The target is a haloacid dehalogenase superfamily protein (subfamily IA, variant 3, with DD or ED in its third motif) from Micromonosporaceae, possibly a single domain of it: MNATIVPPDGTGFDALIFDWDGTLVDSTEVCFRALSDSLADSGVFLDPDWYWPRQAIASPDLLRSWEQEFGTLPESIDKIIHRCRRYVIEAAPLLQVIEPIASIARLANGRGQEVAIGSNASSDVVVAGLQATGLDAVVDKVATWSDVATGRGKPAPDIFLLAAQMMGADRGRCLVYEDSEAGINAALQAGMTVCDVASGVVRQPAEAR

The starting design is a 67-residue minibinder: MKKINEKKLKKVFGDEYKSSKLLYLLMEPDKSKLEEFSEEELEELLDYLDEKYPGFKEYYKRKKKEQ

Predicted starting complex, target first:
């Protein structure tokens, strides 16, 4: 109880925007297995002792790091990542909902607040995950990497600005729930209040004047 | 060239014996399926998998020592 951080329930805001991976769902095992299976299709064993310390690194950079250490992969990185994405989609039923955060989203929806997702994952991954977890009943507005210009994913603000636009919400009336430094920075750059879901700490956008 | 008993592999692991999922089944804590194999058969399986997936045998033996 005393060590448990409870994120705010979002009352007082017009709209709530949730990150996907690490906020609404725990996808860490799904992502490892999908990448491991994709590499194994190429005849490459992804050593878990090498992978887990590096799990926060985006897949293209992770695979480039792998090549630097172990030699050129037998297939292009793009092909491996494309296949990995298919495996993530297939494994969506194994996603574990992070119930404290999902409960906030469900209650907000029930109160008539706008609820959206803002994610660096691709659109097809998030949609498959929403369907597999039943969270599609709560969230139908999804802003992703697929929906913004190349290179404009988090920490750029574009994904969260798009989510607010989809909801017709003023950025100053949005609360973002995030677990990552890149996502927290994206929310602050978007001019939005953000809750770090690991700490429960709420941060206001900078008052530059 | 090493020869493994594919019929036994299919019996124990099902259709996944040909896929990358076999690596996961060998890494899983459920050892009941491994009891179907003698130590010699397991060594032959590890050699076969290491030929296809260089580094797996070393990983497997390292993790076994840690347990």
């Amino acid at each position: 109880m005393n060590a448990t951080i409870v994120p705010p329930d979002g009352t007082g805001f017009d709209a709530l925007i949730f990150d996907w991976d690490g906020t609404l769902v725990d996808s860490t095992e799904v992502c490892f297995r999908a990448l491991s299976d994709s590499l194994a299709d190429s005849g490459v064993f992804l050593d878990p002792d090498w992978y887990w310390p590096r799990q926060a690194i985006a897949s293209p950079d992770l695979l480039r790091s792998w090549e630097q250490e172990f030699g050129t992969l037998p297939e292009s990185i793009d092909k491996i990542i494309h296949r990995c994405r298919r495996y993530v989609i297939e494994a969506a039923p194994l996603l574990q909902v992070i119930e404290p955060i999902a409960s906030i989203a469900r209650l907000a929806n029930g109160r008539g607040q706008e609820v959206a997702i803002g994610s660096n994952a691709s659109s097809d991954v998030v949609v498959a995950g929403l369907q597999a977890t039943g969270l599609d009943a709560v969230v139908d507005k999804v802003a992703t990497w697929s929906d913004v210009a190349t290179g404009r994913g988090k920490p750029a603000p574009d994904i969260f600005l798009l989510a607010a636009q989809m909801m017709g919400a003023d950025r100053g009336r949005c609360l973002v729930y995030e677990d990552s430094e890149a996502g927290i920075n994206a929310a602050l750059q978007a001019g939005m209040t953000v809750c770090d879901v690991a700490s429960g700490v709420v941060r206001q956008p900078a008052e530059a004047r | 060239m090493k020869k493994i008993n594919e019929k036994k592999l299919k019996k124990v692991f099902g259709d996944e014996y040909k896929s990358s999922k076999l690596l996961y089944l060998l890494m899983e804590p459920d050892k009941s399926k491994l009891e179907e194999f003698s130590e010699e058969e397991l060594e032959e399986l590890l050699d076969y998998l290491d030929e296809k997936y260089p580094g797996f045998k070393e990983y497997y033996k390292r993790k076994k020592k840690e347990q």

The site on the target runs from a helical stretch bearing Phe32, Arg33, Ser36, Asp37, Ala40 and Asp41, through a loop from Gly43 to Asp47, to Pro48 and Asp49 in another helix. The binder meets it with its second helix (Ser20, Tyr24, Met27), a loop (Tyr53) and its fifth helix (Phe56, Tyr59, Arg62, Lys63, Glu66).

All structures here are predicted, and every change in binding is a model's judgment of those structures, not a measurement. Each mutant carries substitutions in the binder and is compared with the incumbent, the best design up to that point.

The first mutant changes lysine 21 to arginine and phenylalanine 56 to lysine. Lys21, in the second helix, grazes the target's Asp37, while Phe56, in the fifth, rests against the target's Phe45. By the model, the mutant is far less likely to bind, and it has no reliable placement on the target. Putting a charge beside an aromatic ring is a plausible cause, but the two substitutions cannot be separated.

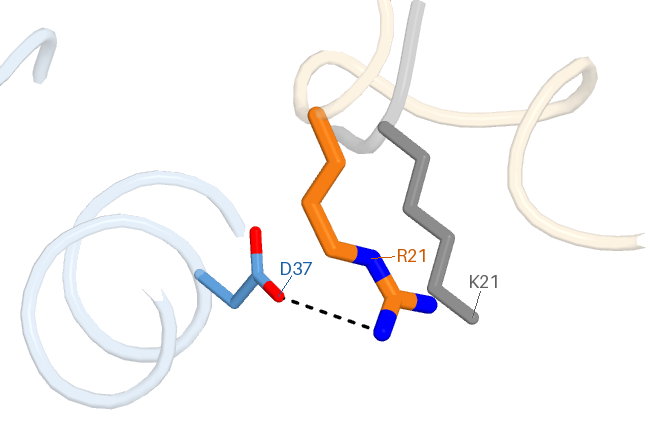
Lysine 21 to arginine near Asp37, with the old side chain gray, the new one orange and target residues blue. Each close-up shows one of several predicted models, with close polar atoms joined by dashes; the text counts only contacts that most of the models share.

The next substitution is tyrosine 53 to tryptophan, at a loop position lying against the target's Ala40 and Gly43. The mutant is a better predicted binder and becomes the incumbent. Trp53 keeps those contacts and adds a hydrogen bond to the backbone of Ala40, while the binder's Met27 gains contact with the target's Pro48. Alanine and glycine leave the main chain accessible, which probably suits a broad ring with its own NH donor.

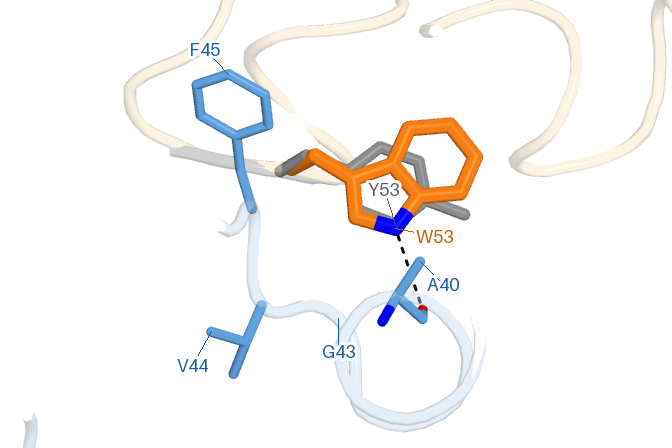
Tyrosine 53 to tryptophan beside the target's Ala40, Gly43, Val44 and Phe45.

Tryptophan 53 to phenylalanine is then combined with arginine 62 to methionine. Trp53 holds the backbone bond just described, and Arg62, in the fifth helix, forms salt bridges with the target's Asp47 and Asp49. The pair is predicted to be severely damaging, and no dependable complex emerges. Phenylalanine cannot donate the hydrogen bond and methionine has no charge, so either loss could be responsible.

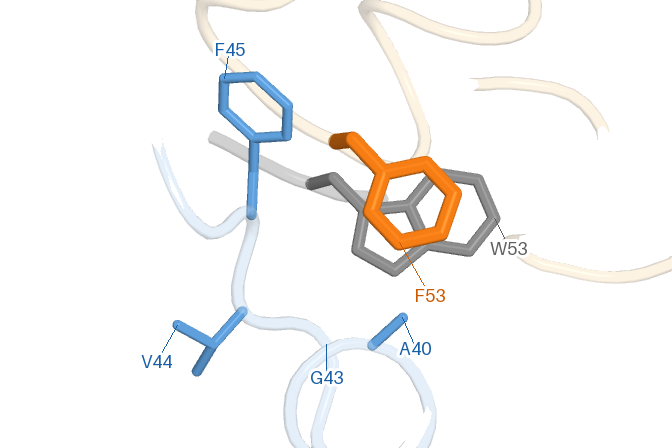
Tryptophan 53 to phenylalanine, with the target's Ala40, Gly43, Val44 and Phe45.

Leucine 23 to alanine alters a second-helix residue that only brushes the target's Phe45. This mutant is expected to be a much weaker binder, and the model cannot place it with confidence. So faint a contact does not explain the result. Leucine may help support the binder's own helices, or fill space that a methyl group leaves empty.

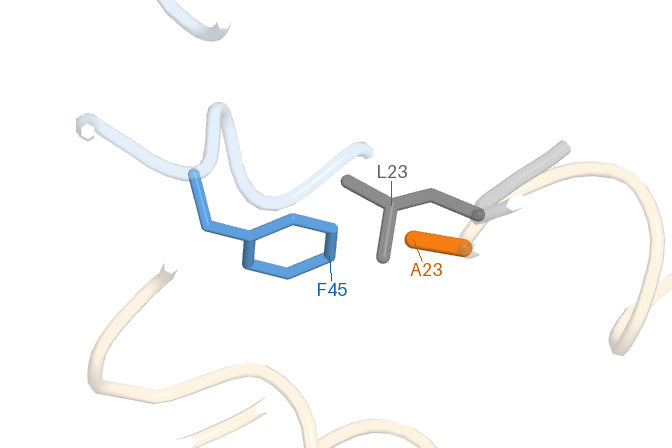
Leucine 23 to alanine near the target's Phe45.

Phenylalanine 56 to tryptophan enlarges the ring that sits against the target's Phe45. The result is a far poorer predicted binder, with no well-defined binding arrangement. Both residues are aromatic, so size or shape is the likelier problem: the space beside Phe45 may not accommodate an indole.

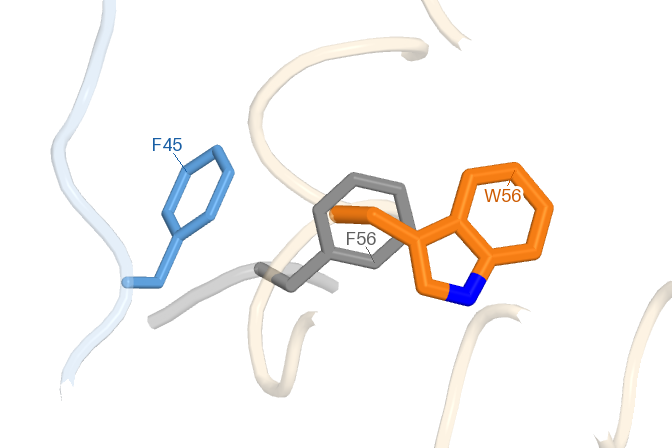
Phenylalanine 56 to tryptophan opposite the target's Phe45.

Another mutant pairs serine 20 to tyrosine with arginine 62 to lysine. In the incumbent, Ser20 lightly touches the target's Asp37 and Ala40, and Arg62 bridges Asp47 and Asp49. The model finds binding far less likely and settles on no trustworthy complex. Tyrosine could crowd the target's helix, and lysine, though positive, may span two carboxylates less well than arginine does.

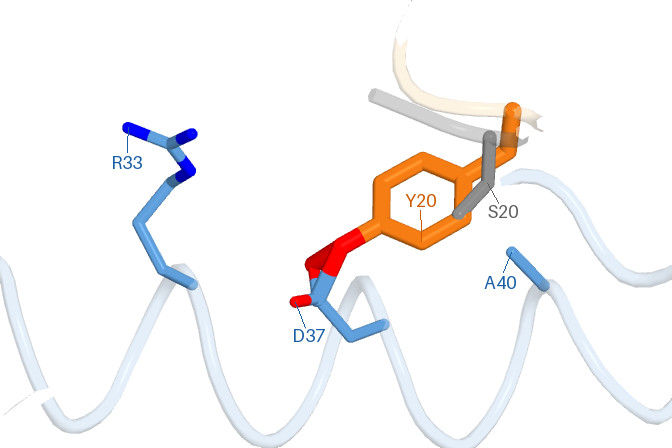
Serine 20 to tyrosine facing the target's Arg33, Asp37 and Ala40.

Tyrosine 24 to alanine comes next, together with tryptophan 53 to tyrosine. Tyr24 lies along the target's Phe32, Arg33, Ser36 and Asp37, hydrogen bonding to the last three, and Trp53 bonds to the Ala40 backbone. The mutant is expected to be a weaker binder. Ala24 makes no persistent contact, and Tyr53 still covers Ala40 and Gly43 but lacks the bond. A new hydrogen bond from the binder's Ser20 to the target's Asp41 apparently cannot make up for these losses.

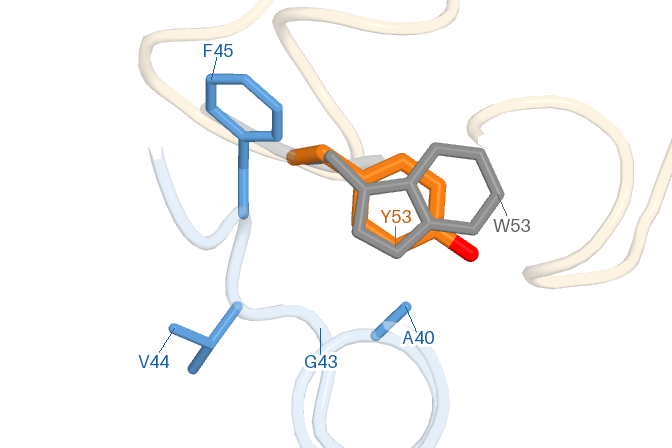
Tryptophan 53 to tyrosine against the target's Ala40, Gly43, Val44 and Phe45.

Tyrosine 24 to phenylalanine is tried with tyrosine 59 to valine. Tyr24 makes its hydrogen bonds along the target's helix, while Tyr59, in the binder's fifth helix, leans on the target's Phe45, Asp47 and Pro48. Together the substitutions are predicted to be highly damaging, leaving the binder's position uncertain. One removes a hydroxyl and the other a whole ring, which may loosen both ends of the interface at once.

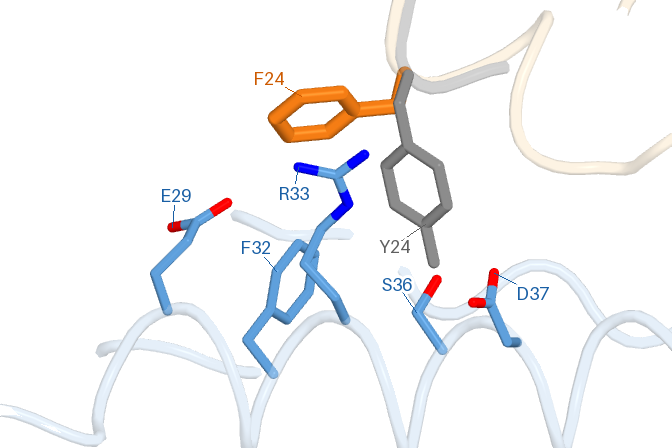
Tyrosine 24 to phenylalanine, overlaid on the earlier design's pose, near the target's Phe32, Arg33, Ser36 and Asp37.

Tyrosine 59 to phenylalanine, on its own, removes just the hydroxyl from the ring that meets the target's Phe45, Asp47 and Pro48. The mutant is a poorer predicted binder. Phe59 retains Phe45 and Pro48 but loses Asp47, and the binder's Tyr24 no longer lies snugly against the target's Asp37. The hydroxyl may suit the polar edge of this patch and help seat the binder, although no hydrogen bond is assigned to it.

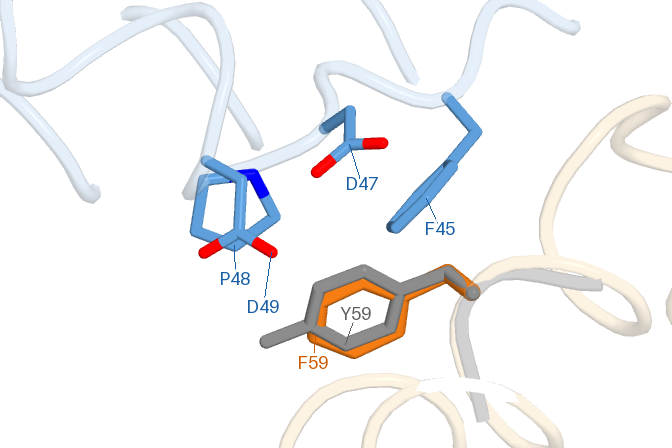
Tyrosine 59 to phenylalanine among the target's Phe45, Asp47, Pro48 and Asp49.

The following mutant changes tyrosine 24 to tryptophan and phenylalanine 56 to valine. The old residues contact the target's helix from Phe32 to Asp37 and its Phe45, respectively. By the model this mutant is more likely to bind, and it takes over as incumbent with both substitutions. Trp24 covers Phe32, Arg33 and Ser36 and hydrogen bonds to Asp37, Val56 still reaches Phe45, and the binder's Ser20 gains a hydrogen bond to Asp41. A broader ring on the helix and a smaller group at the loop may improve the fit, but neither can take the credit alone.

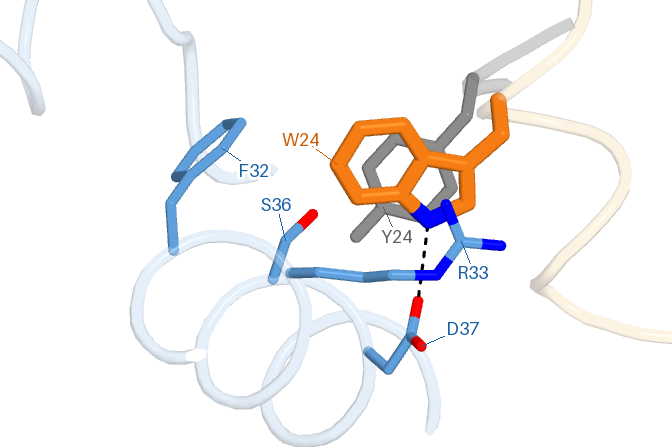
Tyrosine 24 to tryptophan along the target's Phe32, Arg33, Ser36 and Asp37.

Leucine 23 to alanine is now combined with arginine 62 to histidine. Leu23 skims the target's Ala40 and Phe45, and Arg62 pairs with Asp47 and Asp49. The mutant is expected to be a far weaker binder. Neither new residue keeps a consistent contact with the target. Histidine is shorter than arginine and mostly neutral, but Ala23 was already predicted to be very damaging in an earlier background and could account for much of the decline.

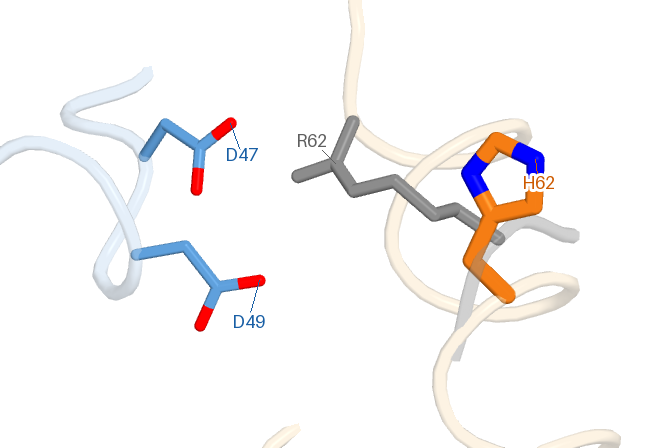
Arginine 62 to histidine near the target's Asp47 and Asp49.

Leucine 23 to methionine is paired with lysine 52 to glutamate. Leu23 has its light contacts with the target's Ala40 and Phe45, and Lys52, in the fourth helix, just reaches the target's Gly43. The combination is predicted to be damaging. Met23 presses against Phe45 and Glu52 stays marginal, but the binder's Ser20 loses both Ala40 and its bond to Asp41. Methionine may shift the second helix, or the added negative charge may be unwelcome near an acidic site.

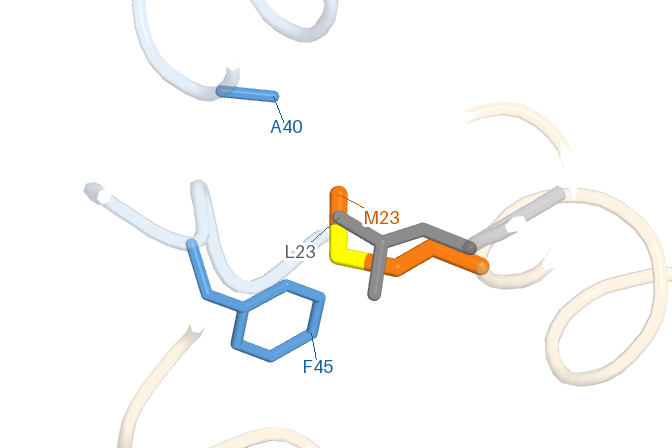
Leucine 23 to methionine beside the target's Ala40 and Phe45.

Valine 56 to asparagine puts a polar group of similar size where valine meets the target's Phe45. The mutant is less likely to bind, according to the model. Asn56 still contacts Phe45, and the binder's Leu23 now lies against it too, but the bond from Ser20 to the target's Asp41 disappears. An amide set against a nonpolar ring probably gives up water without finding a replacement partner.

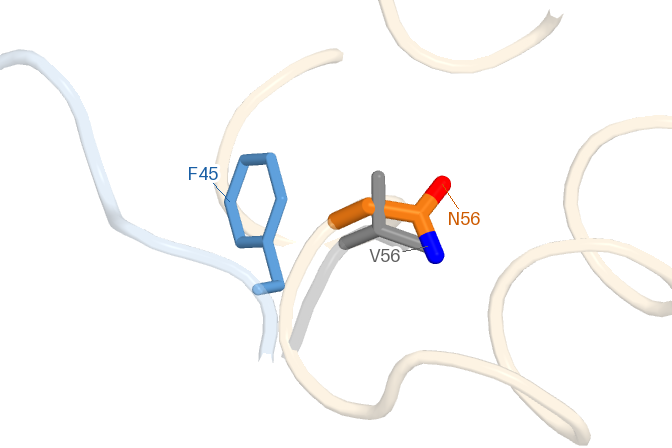
Valine 56 to asparagine facing the target's Phe45.

Tryptophan 24 to tyrosine and tryptophan 53 to tyrosine restore two starting residues. Trp24 covers the target's Phe32, Arg33 and Ser36 and bonds to Asp37; Trp53 covers Ala40, Gly43 and now Val44, and bonds to the Ala40 backbone. This is a poorer predicted binder. Tyr24 touches only Arg33, Tyr53 loses Val44 and the backbone bond, and the binder's Ser20 lets go of Asp41. The smaller rings seem to cover this surface less effectively.

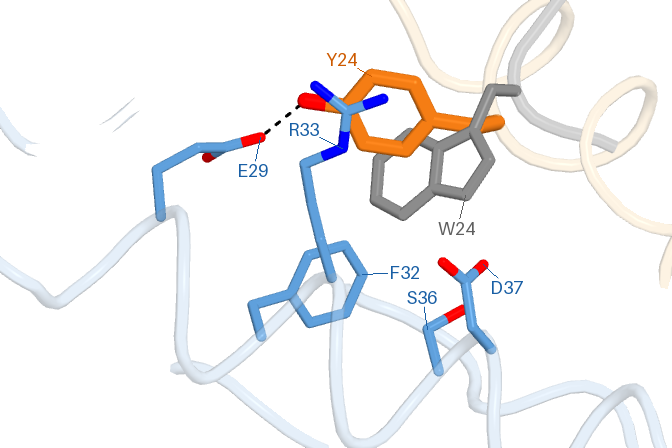
Tryptophan 24 to tyrosine, with the target's Phe32, Arg33, Ser36 and Asp37.

Tryptophan 24 to alanine with tryptophan 53 to tyrosine replaces the same indoles, one on the target's helix and one at the start of its loop. A much weaker binder is expected. Ala24 has no lasting contact and Tyr53 keeps only Ala40 and Gly43, though the binder's Leu23 and Met27 settle against the target's Phe45 and Phe32, respectively. This mutant differs from the previous one only at position 24, so the steeper decline points to the value of a ring there.

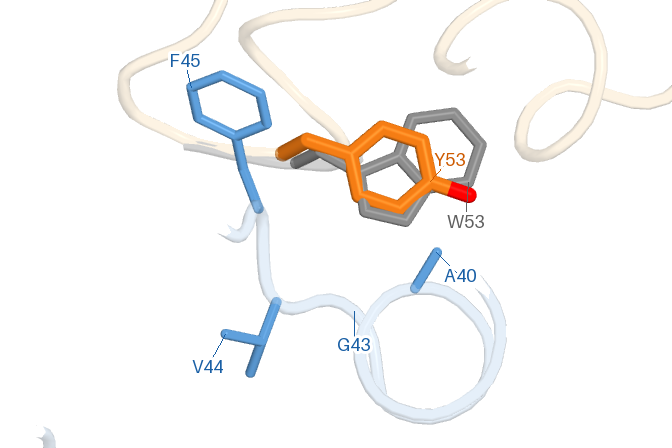
Tryptophan 53 to tyrosine near the target's Ala40, Gly43, Val44 and Phe45.

Isoleucine 4 to valine is combined with leucine 23 to histidine. Ile4, in a loop, has no regular contact with the target, and Leu23 grazes its Ala40 and Phe45. The pair is predicted to be advantageous, and the mutant becomes the incumbent. Val4 likewise makes no regular contact, whereas His23 hydrogen bonds to the target's Ser36 and lies against Asp37 and Ala40. The binder's Ser20 also nestles against Asp41. Histidine plausibly suits this polar helix face while preserving bulk, although its effect is not separated from that of Val4.

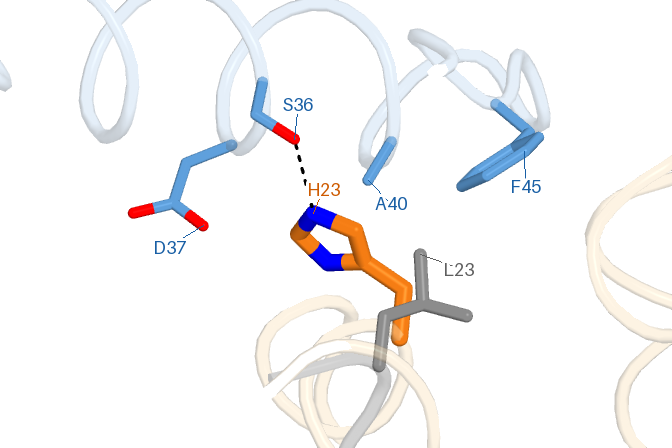
Leucine 23 to histidine among the target's Ser36, Asp37, Ala40 and Phe45.

That mutant is the best design overall, carrying Val4, His23, Trp24, Trp53 and Val56. It is a far better predicted binder than the starting design, and its interface is modelled with confidence. Its sequence is: MKKVNEKKLKKVFGDEYKSSKLHWLLMEPDKSKLEEFSEEELEELLDYLDEKWPGVKEYYKRKKKEQ

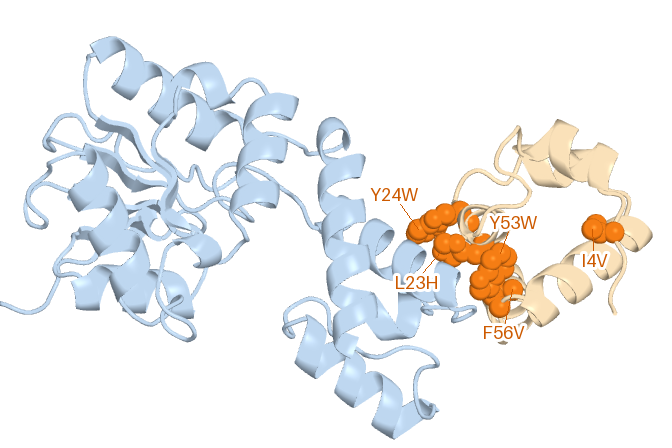
The final complex, with the target pale blue, the binder pale orange and side chains that differ from the start as orange spheres.

Along the target's helix, the predictions favor binder rings that also hydrogen bond: tryptophan at 24 reaching Asp37, histidine at 23 reaching Ser36, and tryptophan at 53 bonding to the Ala40 backbone as it covers the start of the loop. A small serine at 20 fits against Ala40 and Asp41. Around the target's Phe45 and Pro48, they favor nonpolar contact from Met27, a modest hydrophobic residue such as valine at 56, and tyrosine with its hydroxyl at 59.

Opposite charges complete the modelled interface, with the binder's Lys21 meeting Asp37, Glu28 meeting Arg33, Arg62 meeting Asp47 and Asp49, and Lys63 meeting Asp49. Every mutant lacking Arg62 fares badly in the model, though each carries another substitution. The binder's Glu66 remains near the like-charged Asp49 and is untested. The predictions argue against alanine at 23 or 24, tryptophan or a polar residue at 56, and phenylalanine at 59, and, less certainly, against a bulky residue at 20.